# Designing a minibinder against a SpoIIAA-like protein

The target is a SpoIIAA-like protein from Pontibacter.

Target sequence: MNAPEKKNAIILAAPITLQNPQGSEFISLSQKQDFLVAKWYGHITSEDVVQAAKAYLQLISATPCPKLLNDKSESTGEWEEANEFLEFEWVPAAVDAGLCCMAHVYSQNMLSSSSEYELFMRAAPQLQMANFTELAPAEEWLAGVRPYR

Starting binder sequence: SFSEEEEEMLLSIQEAQREAAAAPNPAESEARAEILRELAEKAPPRLRELIERILEQIERLNRQ

Predicted structure:
């Protein structure tokens, strides 16, 4: 007889999507194993980033999750105007709510964007952040990362 | 807003942090910290400050 398998806690029972003012879905929030997944679609504005960041924060404030996979690989846009909010409001609140480890997946074109370097500069001191161009390495990193408290 | 040299340094910083966070033991984590200390000696002030904060993360991680 096998020992009972330990299951991952349910943080989000069903995916959540958000729509921009034009009615288009721009992000899906879901759970995979022990981490949350934010997947972005279409052309993303700074306002979209702020809206999604607040929704994510409400989710983890209710049910803490230390790991986030932030998949931007199929989206476009420049959102430098959100960086101040992310650095000074969102990241501290998310860390207080239990976020410790965040993987970003973005397209090769986005890697050359100064917005992604600026976000790393602002967020990395407060939490463990890692950038990737492929989903599988990002998931592998999240599985192996050591959360600190 | 970043020069080519600064972007190359940022990539090295990111790689070292990523590997330290998932390092299987403190010796591998410390190897990444040494890379960061060498980079800090050449870094402009804002990148040096970033490296110093990351080194504090690694130290904290290795103490738990």
């Amino acid at each position: 007889m096998n020992a009972p398998e330990k299951k991952n806690a349910i943080i989000l029972a069903a995916p959540i999507t958000l729509q921009n003012p034009q009615g288009s879905e721009f992000i899906s929030l879901s759970q995979k194993q022990d981490f949350l997944v934010a997947k972005w679609y279409g052309h993303i504005t700074s306002e979209d980033v702020v809206q999604a960041a607040k929704a994510y924060l409400q989710l983890i404030s209710a049910t803490p999750c230390p790991k986030l996979l932030n998949d931007k690989s199929e989206s476009t846009g420049e959102w430098e105007e959100a960086n101040e909010f992310l650095e000074f409001e969102w990241v501290p609140a998310a860390v207080d709510a239990g976020l410790c480890c965040m993987a970003h997946v973005y397209s090769q074109n986005m890697l050359s964007s100064s917005s992604e370097y600026e976000l790393f500069m602002r967020a990395a001191p407060q939490l463990q952040m890692a950038n990737f161009t492929e989903l599988a390495p990002a998931e592998e990193w999240l599985a192996g990362v050591r959360p600190y408290r | 807003s970043f020069s080519e040299e600064e972007e190359e340094m940022l990539l090295s910083i990111q790689e070292a942090q990523r590997e330290a966070a998932a390092a299987p033991n403190p010796a591998e984590s410390e190897a990444r910290a040494e890379i960061l200390r060498e980079l800090a000696e050449k870094a402009p002030p804002r990148l040096r400050e970033l490296i110093e904060r990351i080194l504090e993360q690694i130290e904290r991680l290795n103490r738990q």

Every structure and outcome here is a computed prediction, and none comes from a measurement.

## 1. Positions 10, 21, 46 and 47

Problem: What happens when the binder takes Leu10 to Val, Ala21 to Val, Arg46 to Lys and Leu47 to Thr?

Solution: The predicted loss is large, and the starting design remains the running best. Originally, binder Leu10, Arg46 and Leu47 gather around target Met121, while binder Ala21 rests against target Trp141. The candidate has no reliable placement on the target, and no single substitution can be blamed.

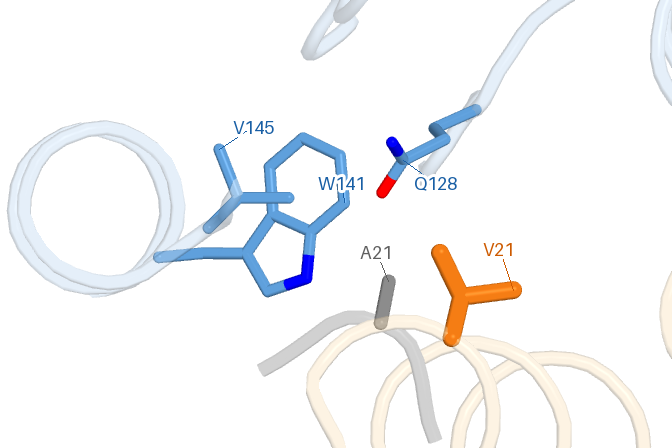
Binder Ala21 to Val near target Gln128, Trp141 and Val145, with the old side chain gray, the new one orange and the target residues blue. Only one of the repeated predictions is pictured each time, with dashes for its possible hydrogen bonds; the text counts only contacts that most of the models share.

## 2. Position 46

Problem: How does the binder respond to Arg46 to Met, in its third helix?

Solution: Predicted binding is essentially unchanged, so the running best keeps Arg46. Both side chains lie against target Met121. This suggests that the contact uses arginine's hydrocarbon stem, which methionine can mimic, and has little need of its charge.

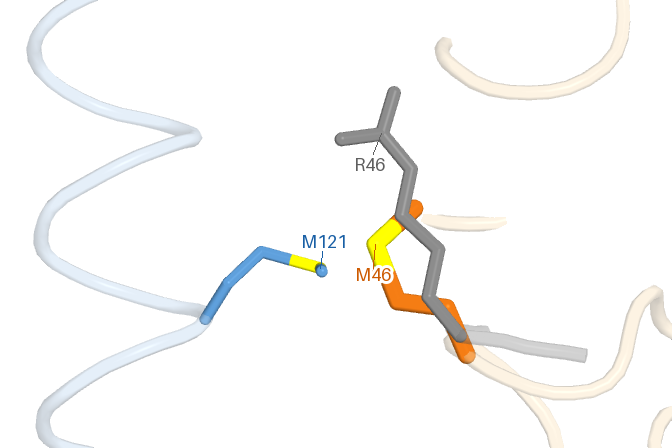
Binder Arg46 to Met beside target Met121.

## 3. Position 53

Problem: What does Arg53 to Leu do, further along the same binder helix?

Solution: The modelled interaction gets much weaker, and Arg53 stays. Binder Arg53 leans on target Pro125, whereas the leucine candidate cannot be placed with confidence. Arginine's reach or charge may matter, but that contact alone does not explain so large an effect.

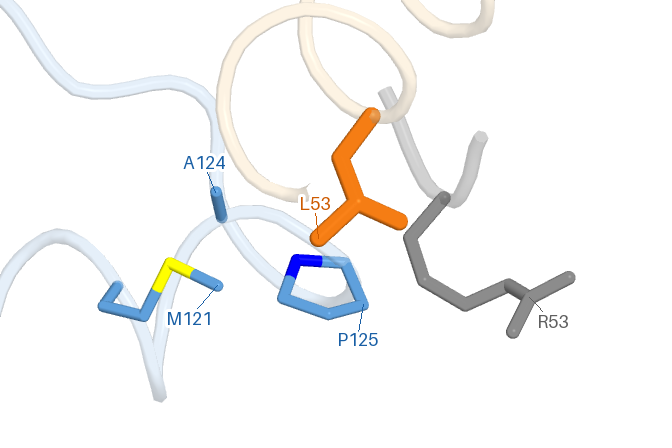
Binder Arg53 to Leu near target Met121, Ala124 and Pro125.

## 4. Positions 13, 14, 20 and 54

Problem: How does the binder fare with Ile13 to Leu, Gln14 to Val, Ala20 to Arg and Ile54 to Gln?

Solution: Predicted binding is far weaker, and the candidate is dropped. In the running best, binder Ile13 and Gln14 meet target Phe120, and the glutamine hydrogen-bonds to target Asn131. Valine's side chain cannot form that bond, a possible contributor, though the combined substitutions leave no dependable complex to inspect.

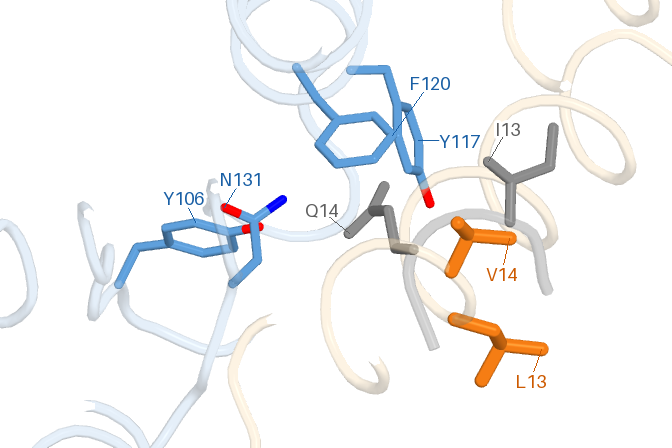
Binder Gln14 to Val and Ile13 to Leu, overlaid on the earlier pose near target Tyr117, Phe120 and Asn131.

## 5. Positions 13, 18, 53 and 61

Problem: What follows from Ile13 to Val, Arg18 to Tyr, Arg53 to Leu and Leu61 to Asp in the binder?

Solution: A large predicted loss leaves the running best as it is. Beforehand, binder Arg18 lies across target Ala130, Phe132 and Trp141, and binder Leu61 meets target Arg146 and Tyr148. Afterwards, the binder's position is uncertain. Arg53 to Leu is very costly alone, so this result says little about its companions.

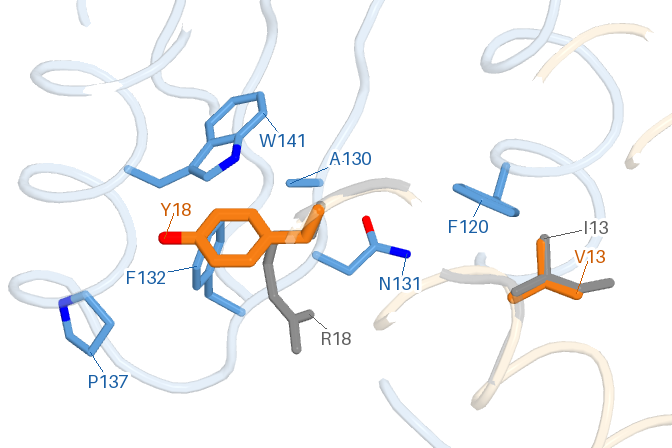
Binder Arg18 to Tyr and Ile13 to Val, overlaid on the earlier pose near target Phe120, Phe132 and Trp141.

## 6. Position 2

Problem: What is the effect of Phe2 to Gln, in the binder's opening loop?

Solution: The modelled interaction gets weaker, so Phe2 is retained. Its ring sits against target Tyr117 and Met121, while the glutamine candidate has no well-defined placement. A polar amide is probably a poorer partner for this aromatic and sulfur-containing patch.

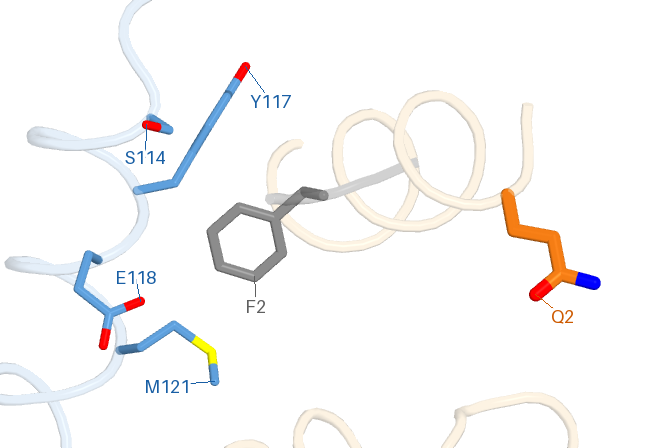
Binder Phe2 to Gln, overlaid on the earlier pose near target Ser114, Tyr117 and Met121.

## 7. Position 22

Problem: What comes of Ala22 to Ile, at the end of the binder's first helix?

Solution: The predicted gain is large, and this candidate becomes the running best. Alanine only grazes target Trp141, Gly144 and Val145, but isoleucine settles against them all, plausibly burying nonpolar surface that a methyl group cannot cover. Elsewhere, binder Ile54 now meets target Phe120, and binder Leu61 reaches target Gln128.

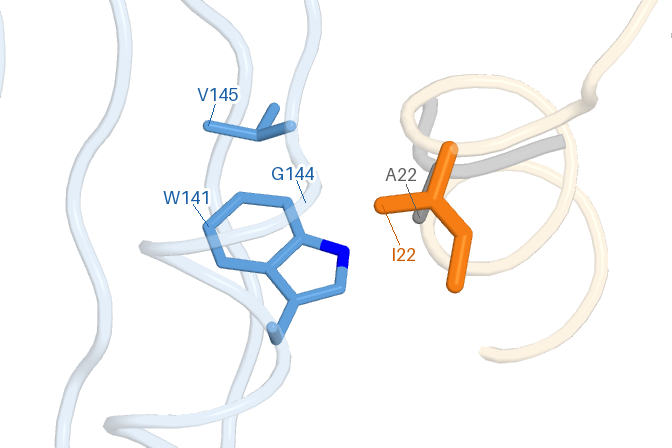
Binder Ala22 to Ile beside target Trp141, Gly144 and Val145.

## 8. Position 10

Problem: With Ile22 in place, how does the binder respond to Leu10 to Phe?

Solution: Predicted binding is weaker, and Leu10 stays. The ring keeps leucine's contacts with target Tyr117 and Met121 and adds target Phe120. However, binder Gln17 and Ile54 lose touch with that same Phe120, and binder Leu11 leaves target Tyr117. The extra bulk seems to make its own contact at the expense of others.

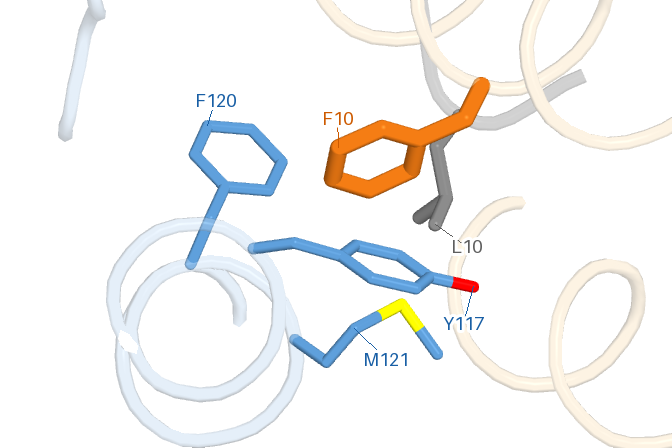
Binder Leu10 to Phe among target Tyr117, Phe120 and Met121.

## 9. Position 18

Problem: What does Arg18 to Ala do in the binder's first helix?

Solution: It brings a predicted loss and is not kept. Arginine spans target Ala130, Phe132 and Trp141, while alanine reaches only the tryptophan, preserving the hydrogen bond from the binder's backbone. Contacts around target Tyr117 and Phe120 also change. A long side chain appears useful for covering this stretch.

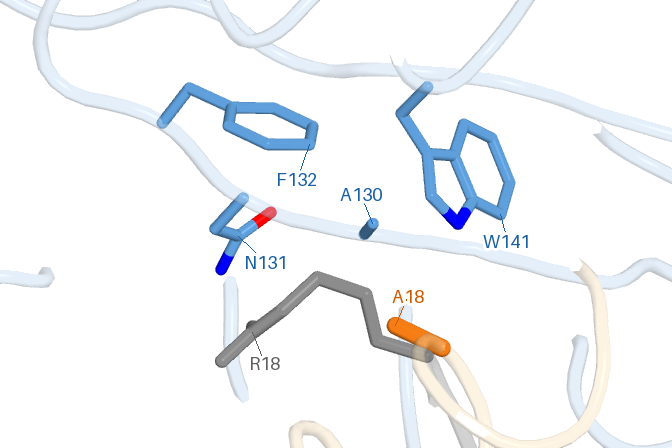
Binder Arg18 to Ala near target Ala130, Asn131, Phe132 and Trp141.

## 10. Positions 7, 22, 57 and 61

Problem: What if the binder combines Glu7 to Pro, Ile22 to Phe, Gln57 to Asn and Leu61 to Phe?

Solution: The modelled interaction gets weaker, and the running best stands. Compared with the residues they replace, binder Pro7 loses target Tyr117, binder Phe22 loses target Val145, and binder Phe61 loses target Arg146. Binder Asn57 hydrogen-bonds to the backbone of target Ala124 and Pro125 but no longer reaches Tyr148. Any of these changes could contribute.

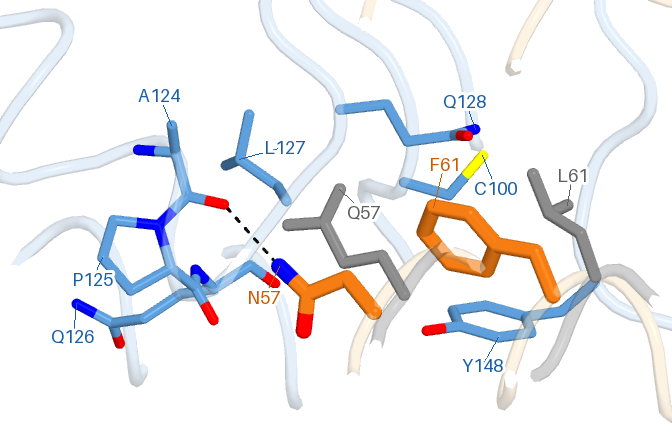
Binder Gln57 to Asn and Leu61 to Phe near target Ala124, Pro125, Gln128 and Tyr148.

## 11. Position 61

Problem: How does Leu61 to Ala play out, late in the binder's third helix?

Solution: The result is a predicted loss, so Leu61 remains. Leucine touches target Gln128, Arg146 and Tyr148, whereas alanine keeps only the tyrosine. The backbone of binder Ala20 also loses its hydrogen bond to target Arg146. Leucine's larger nonpolar surface probably helps seat this end of the binder.

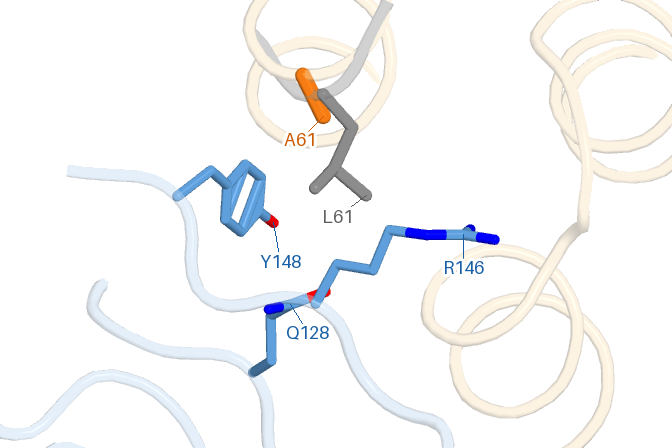
Binder Leu61 to Ala beside target Gln128, Arg146 and Tyr148.

## 12. Position 7

Problem: What happens with Glu7 to Leu, early in the binder's first helix?

Solution: Predicted binding is weaker, and Glu7 is kept. Either side chain rests against target Tyr117, so the contacts do not explain the difference. A more hydrophobic residue is not automatically a better neighbour for an aromatic ring.

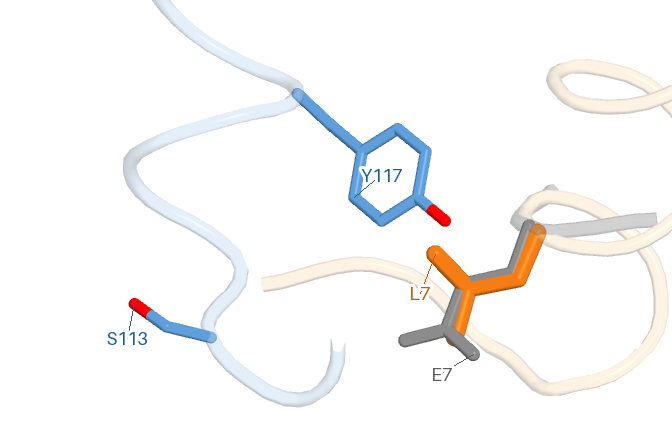
Binder Glu7 to Leu near target Ser113 and Tyr117.

## 13. Positions 11, 17, 21 and 57

Problem: How does the binder fare with Leu11 to Glu, Gln17 to Asn, Ala21 to Gly and Gln57 to Arg?

Solution: The modelled interaction gets stronger, and all four substitutions join Ile22 in the running best. Binder Glu11 adds a hydrogen bond to target Tyr117, and binder Asn17 adds one to the backbone of target Met129. Binder Gly21 gives up target Trp141 but keeps its backbone bond with target Arg146.

Binder Arg57 retains the bond to target Ala124's backbone, adds another to that of target Leu127, and lies along target Leu127 and Gln128 instead of Tyr148. The added hydrogen bonds may outweigh the contacts lost, though no substitution can be credited individually.

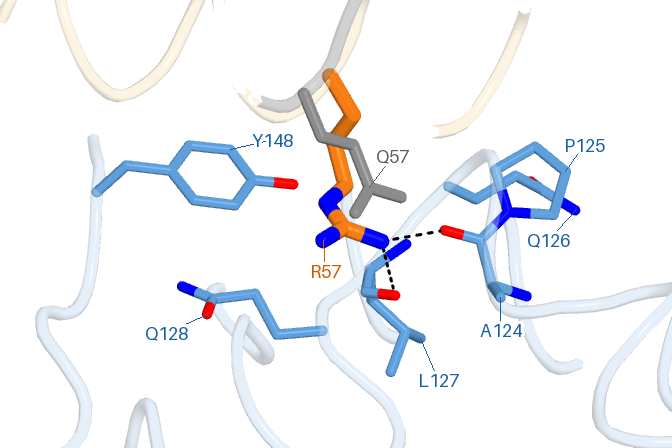
Binder Gln57 to Arg near target Ala124, Leu127, Gln128 and Tyr148.

## 14. Positions 2, 10, 22 and 23

Problem: What do Phe2 to Ala, Leu10 to Asn, Ile22 to Trp and Ala23 to Asp do to the binder?

Solution: They produce a large predicted loss, and none is carried forward. In the running best, binder Phe2 and Leu10 cover target Tyr117 and Met121, while binder Ile22 fits against target Trp141. No trustworthy complex emerges for the candidate, perhaps because both nonpolar patches are disturbed at once.

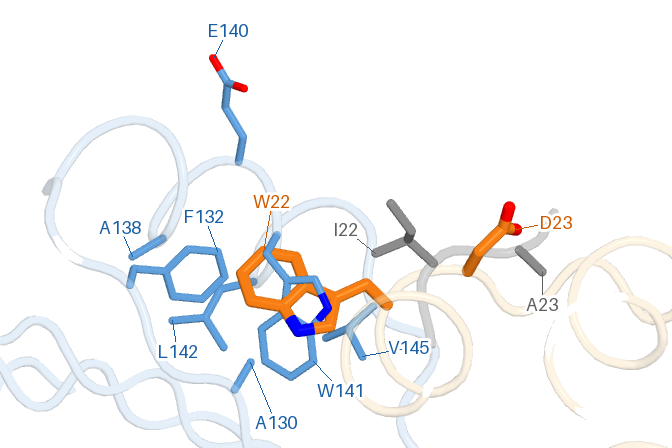
Binder Ile22 to Trp and Ala23 to Asp, overlaid on the earlier pose near target Phe132, Trp141 and Val145.

## 15. Positions 10, 14, 18 and 21

Problem: Where do Leu10 to Tyr, Gln14 to Phe, Arg18 to Leu and Gly21 to Trp take the binder?

Solution: Predicted binding is much weaker, so the running best holds. Binder Gln14 and Arg18 hydrogen-bond to target Asn131, and their replacements have nonpolar side chains. Tryptophan might also crowd the spot where binder Gly21 meets the backbone of target Arg146. These remain guesses, since the candidate's placement is unresolved.

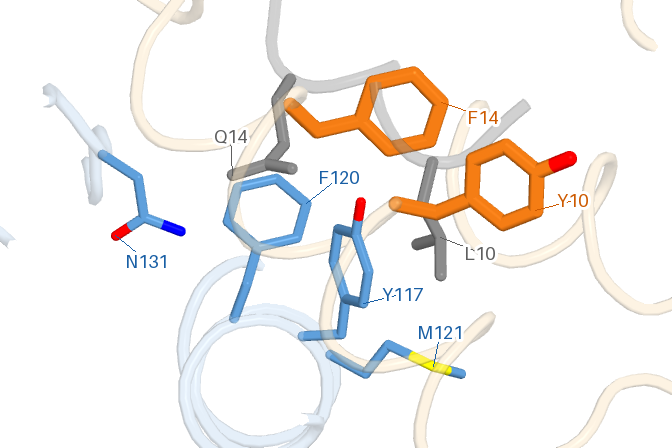
Binder Leu10 to Tyr and Gln14 to Phe, overlaid on the earlier pose near target Tyr117, Phe120, Met121 and Asn131.

## 16. Positions 10, 22, 23 and 50

Problem: What results from Leu10 to Ile, Ile22 to Phe, Ala23 to Asn and Leu50 to Met in the binder?

Solution: The modelled interaction gets far weaker, and the candidate is set aside. The binder shifts, with its residue 22 leaving the target's Trp141 patch for target Pro66, Lys67, Cys100 and Cys101. Binder residues 10 and 11 lose target Tyr117, and binder residue 50 trades target Phe120 and Met121 for Arg122. The new contacts apparently fail to make up for the old.

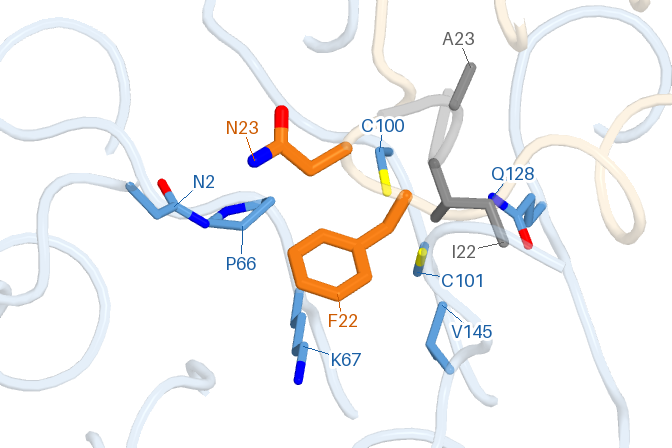
Binder Ile22 to Phe and Ala23 to Asn, with the earlier binder overlaid on the candidate, near target Pro66, Lys67, Cys100 and Cys101.

## 17. Positions 7, 14, 53 and 57

Problem: How does the binder respond to Glu7 to Gly, Gln14 to Ile, Arg53 to His and Arg57 to Phe?

Solution: A large predicted loss leaves the running best unchanged. Binder Gln14 hydrogen-bonds to target Asn131, and binder Arg57 to the backbone of target Ala124 and Leu127. Isoleucine and phenylalanine side chains cannot do this, which may be part of why the candidate finds no convincing position.

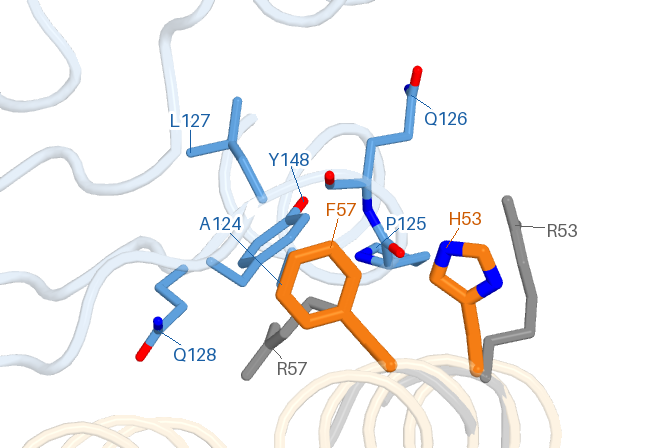
Binder Arg57 to Phe and Arg53 to His, overlaid on the earlier pose near target Ala124, Pro125 and Leu127.

## 18. Positions 14, 22, 23 and 26

Problem: What if the binder takes Gln14 to Val, Ile22 to Tyr, Ala23 to Gln and Pro26 to Trp?

Solution: Predicted binding is far weaker, and these substitutions are discarded. They remove the binder amide that bonds to target Asn131 and put large rings where binder Ile22 meets target Trp141 and binder Pro26 meets target Arg146. Crowding is plausible, but the modelled complex is too uncertain to show it.

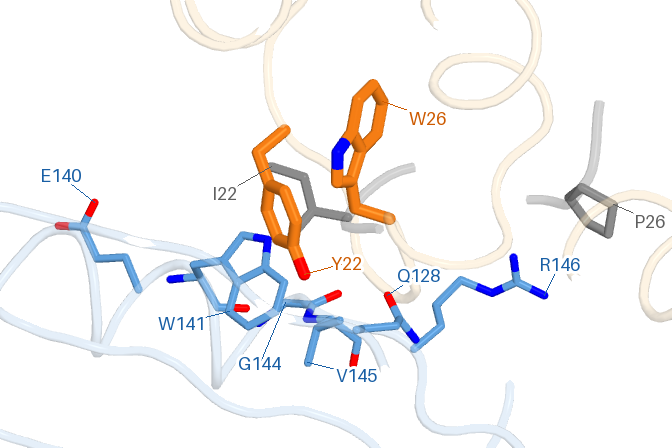
Binder Ile22 to Tyr and Pro26 to Trp, overlaid on the earlier pose near target Trp141, Val145 and Arg146.

## What the predictions favor

The best design overall is candidate 13, which carries Leu11 to Glu, Gln17 to Asn, Ala21 to Gly, Ala22 to Ile and Gln57 to Arg. Its predicted binding is far stronger than the starting design's, and its interface is modelled with confidence.

Final binder sequence: SFSEEEEEMLESIQEANREAGIAPNPAESEARAEILRELAEKAPPRLRELIERILERIERLNRQ

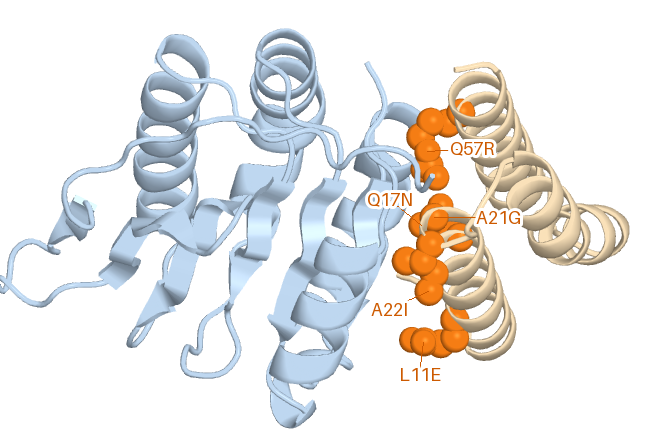
The whole final complex, with the target pale blue, the binder pale orange and side chains that differ from the start as orange spheres.

The predictions favor well-fitted nonpolar side chains. The clearest case is binder Ile22 against target Trp141, Gly144 and Val145. Binder Phe2, Leu10, Ile13, Leu47, Leu50 and Ile54 cover the target helix bearing Tyr117, Phe120 and Met121, while binder Leu61 meets target Tyr148.

They also favor polar side chains that both pack and hydrogen-bond: binder Glu11 at target Tyr117, binder Gln14, Asn17 and Arg18 along the target strand from Met129 to Phe132, and binder Arg57 at the backbone of target Ala124 and Leu127. The gain from binder Glu11, Asn17, Gly21 and Arg57 is supported only as a group.

Binder position 46 tolerates methionine, but the predictions advise against alanine at binder position 18 or 61, glutamine at 2, leucine at 7 or 53, and phenylalanine at 10. Every candidate with an aromatic residue at binder position 22 or a nonpolar one at 14 also shows a predicted loss, though always alongside other substitutions.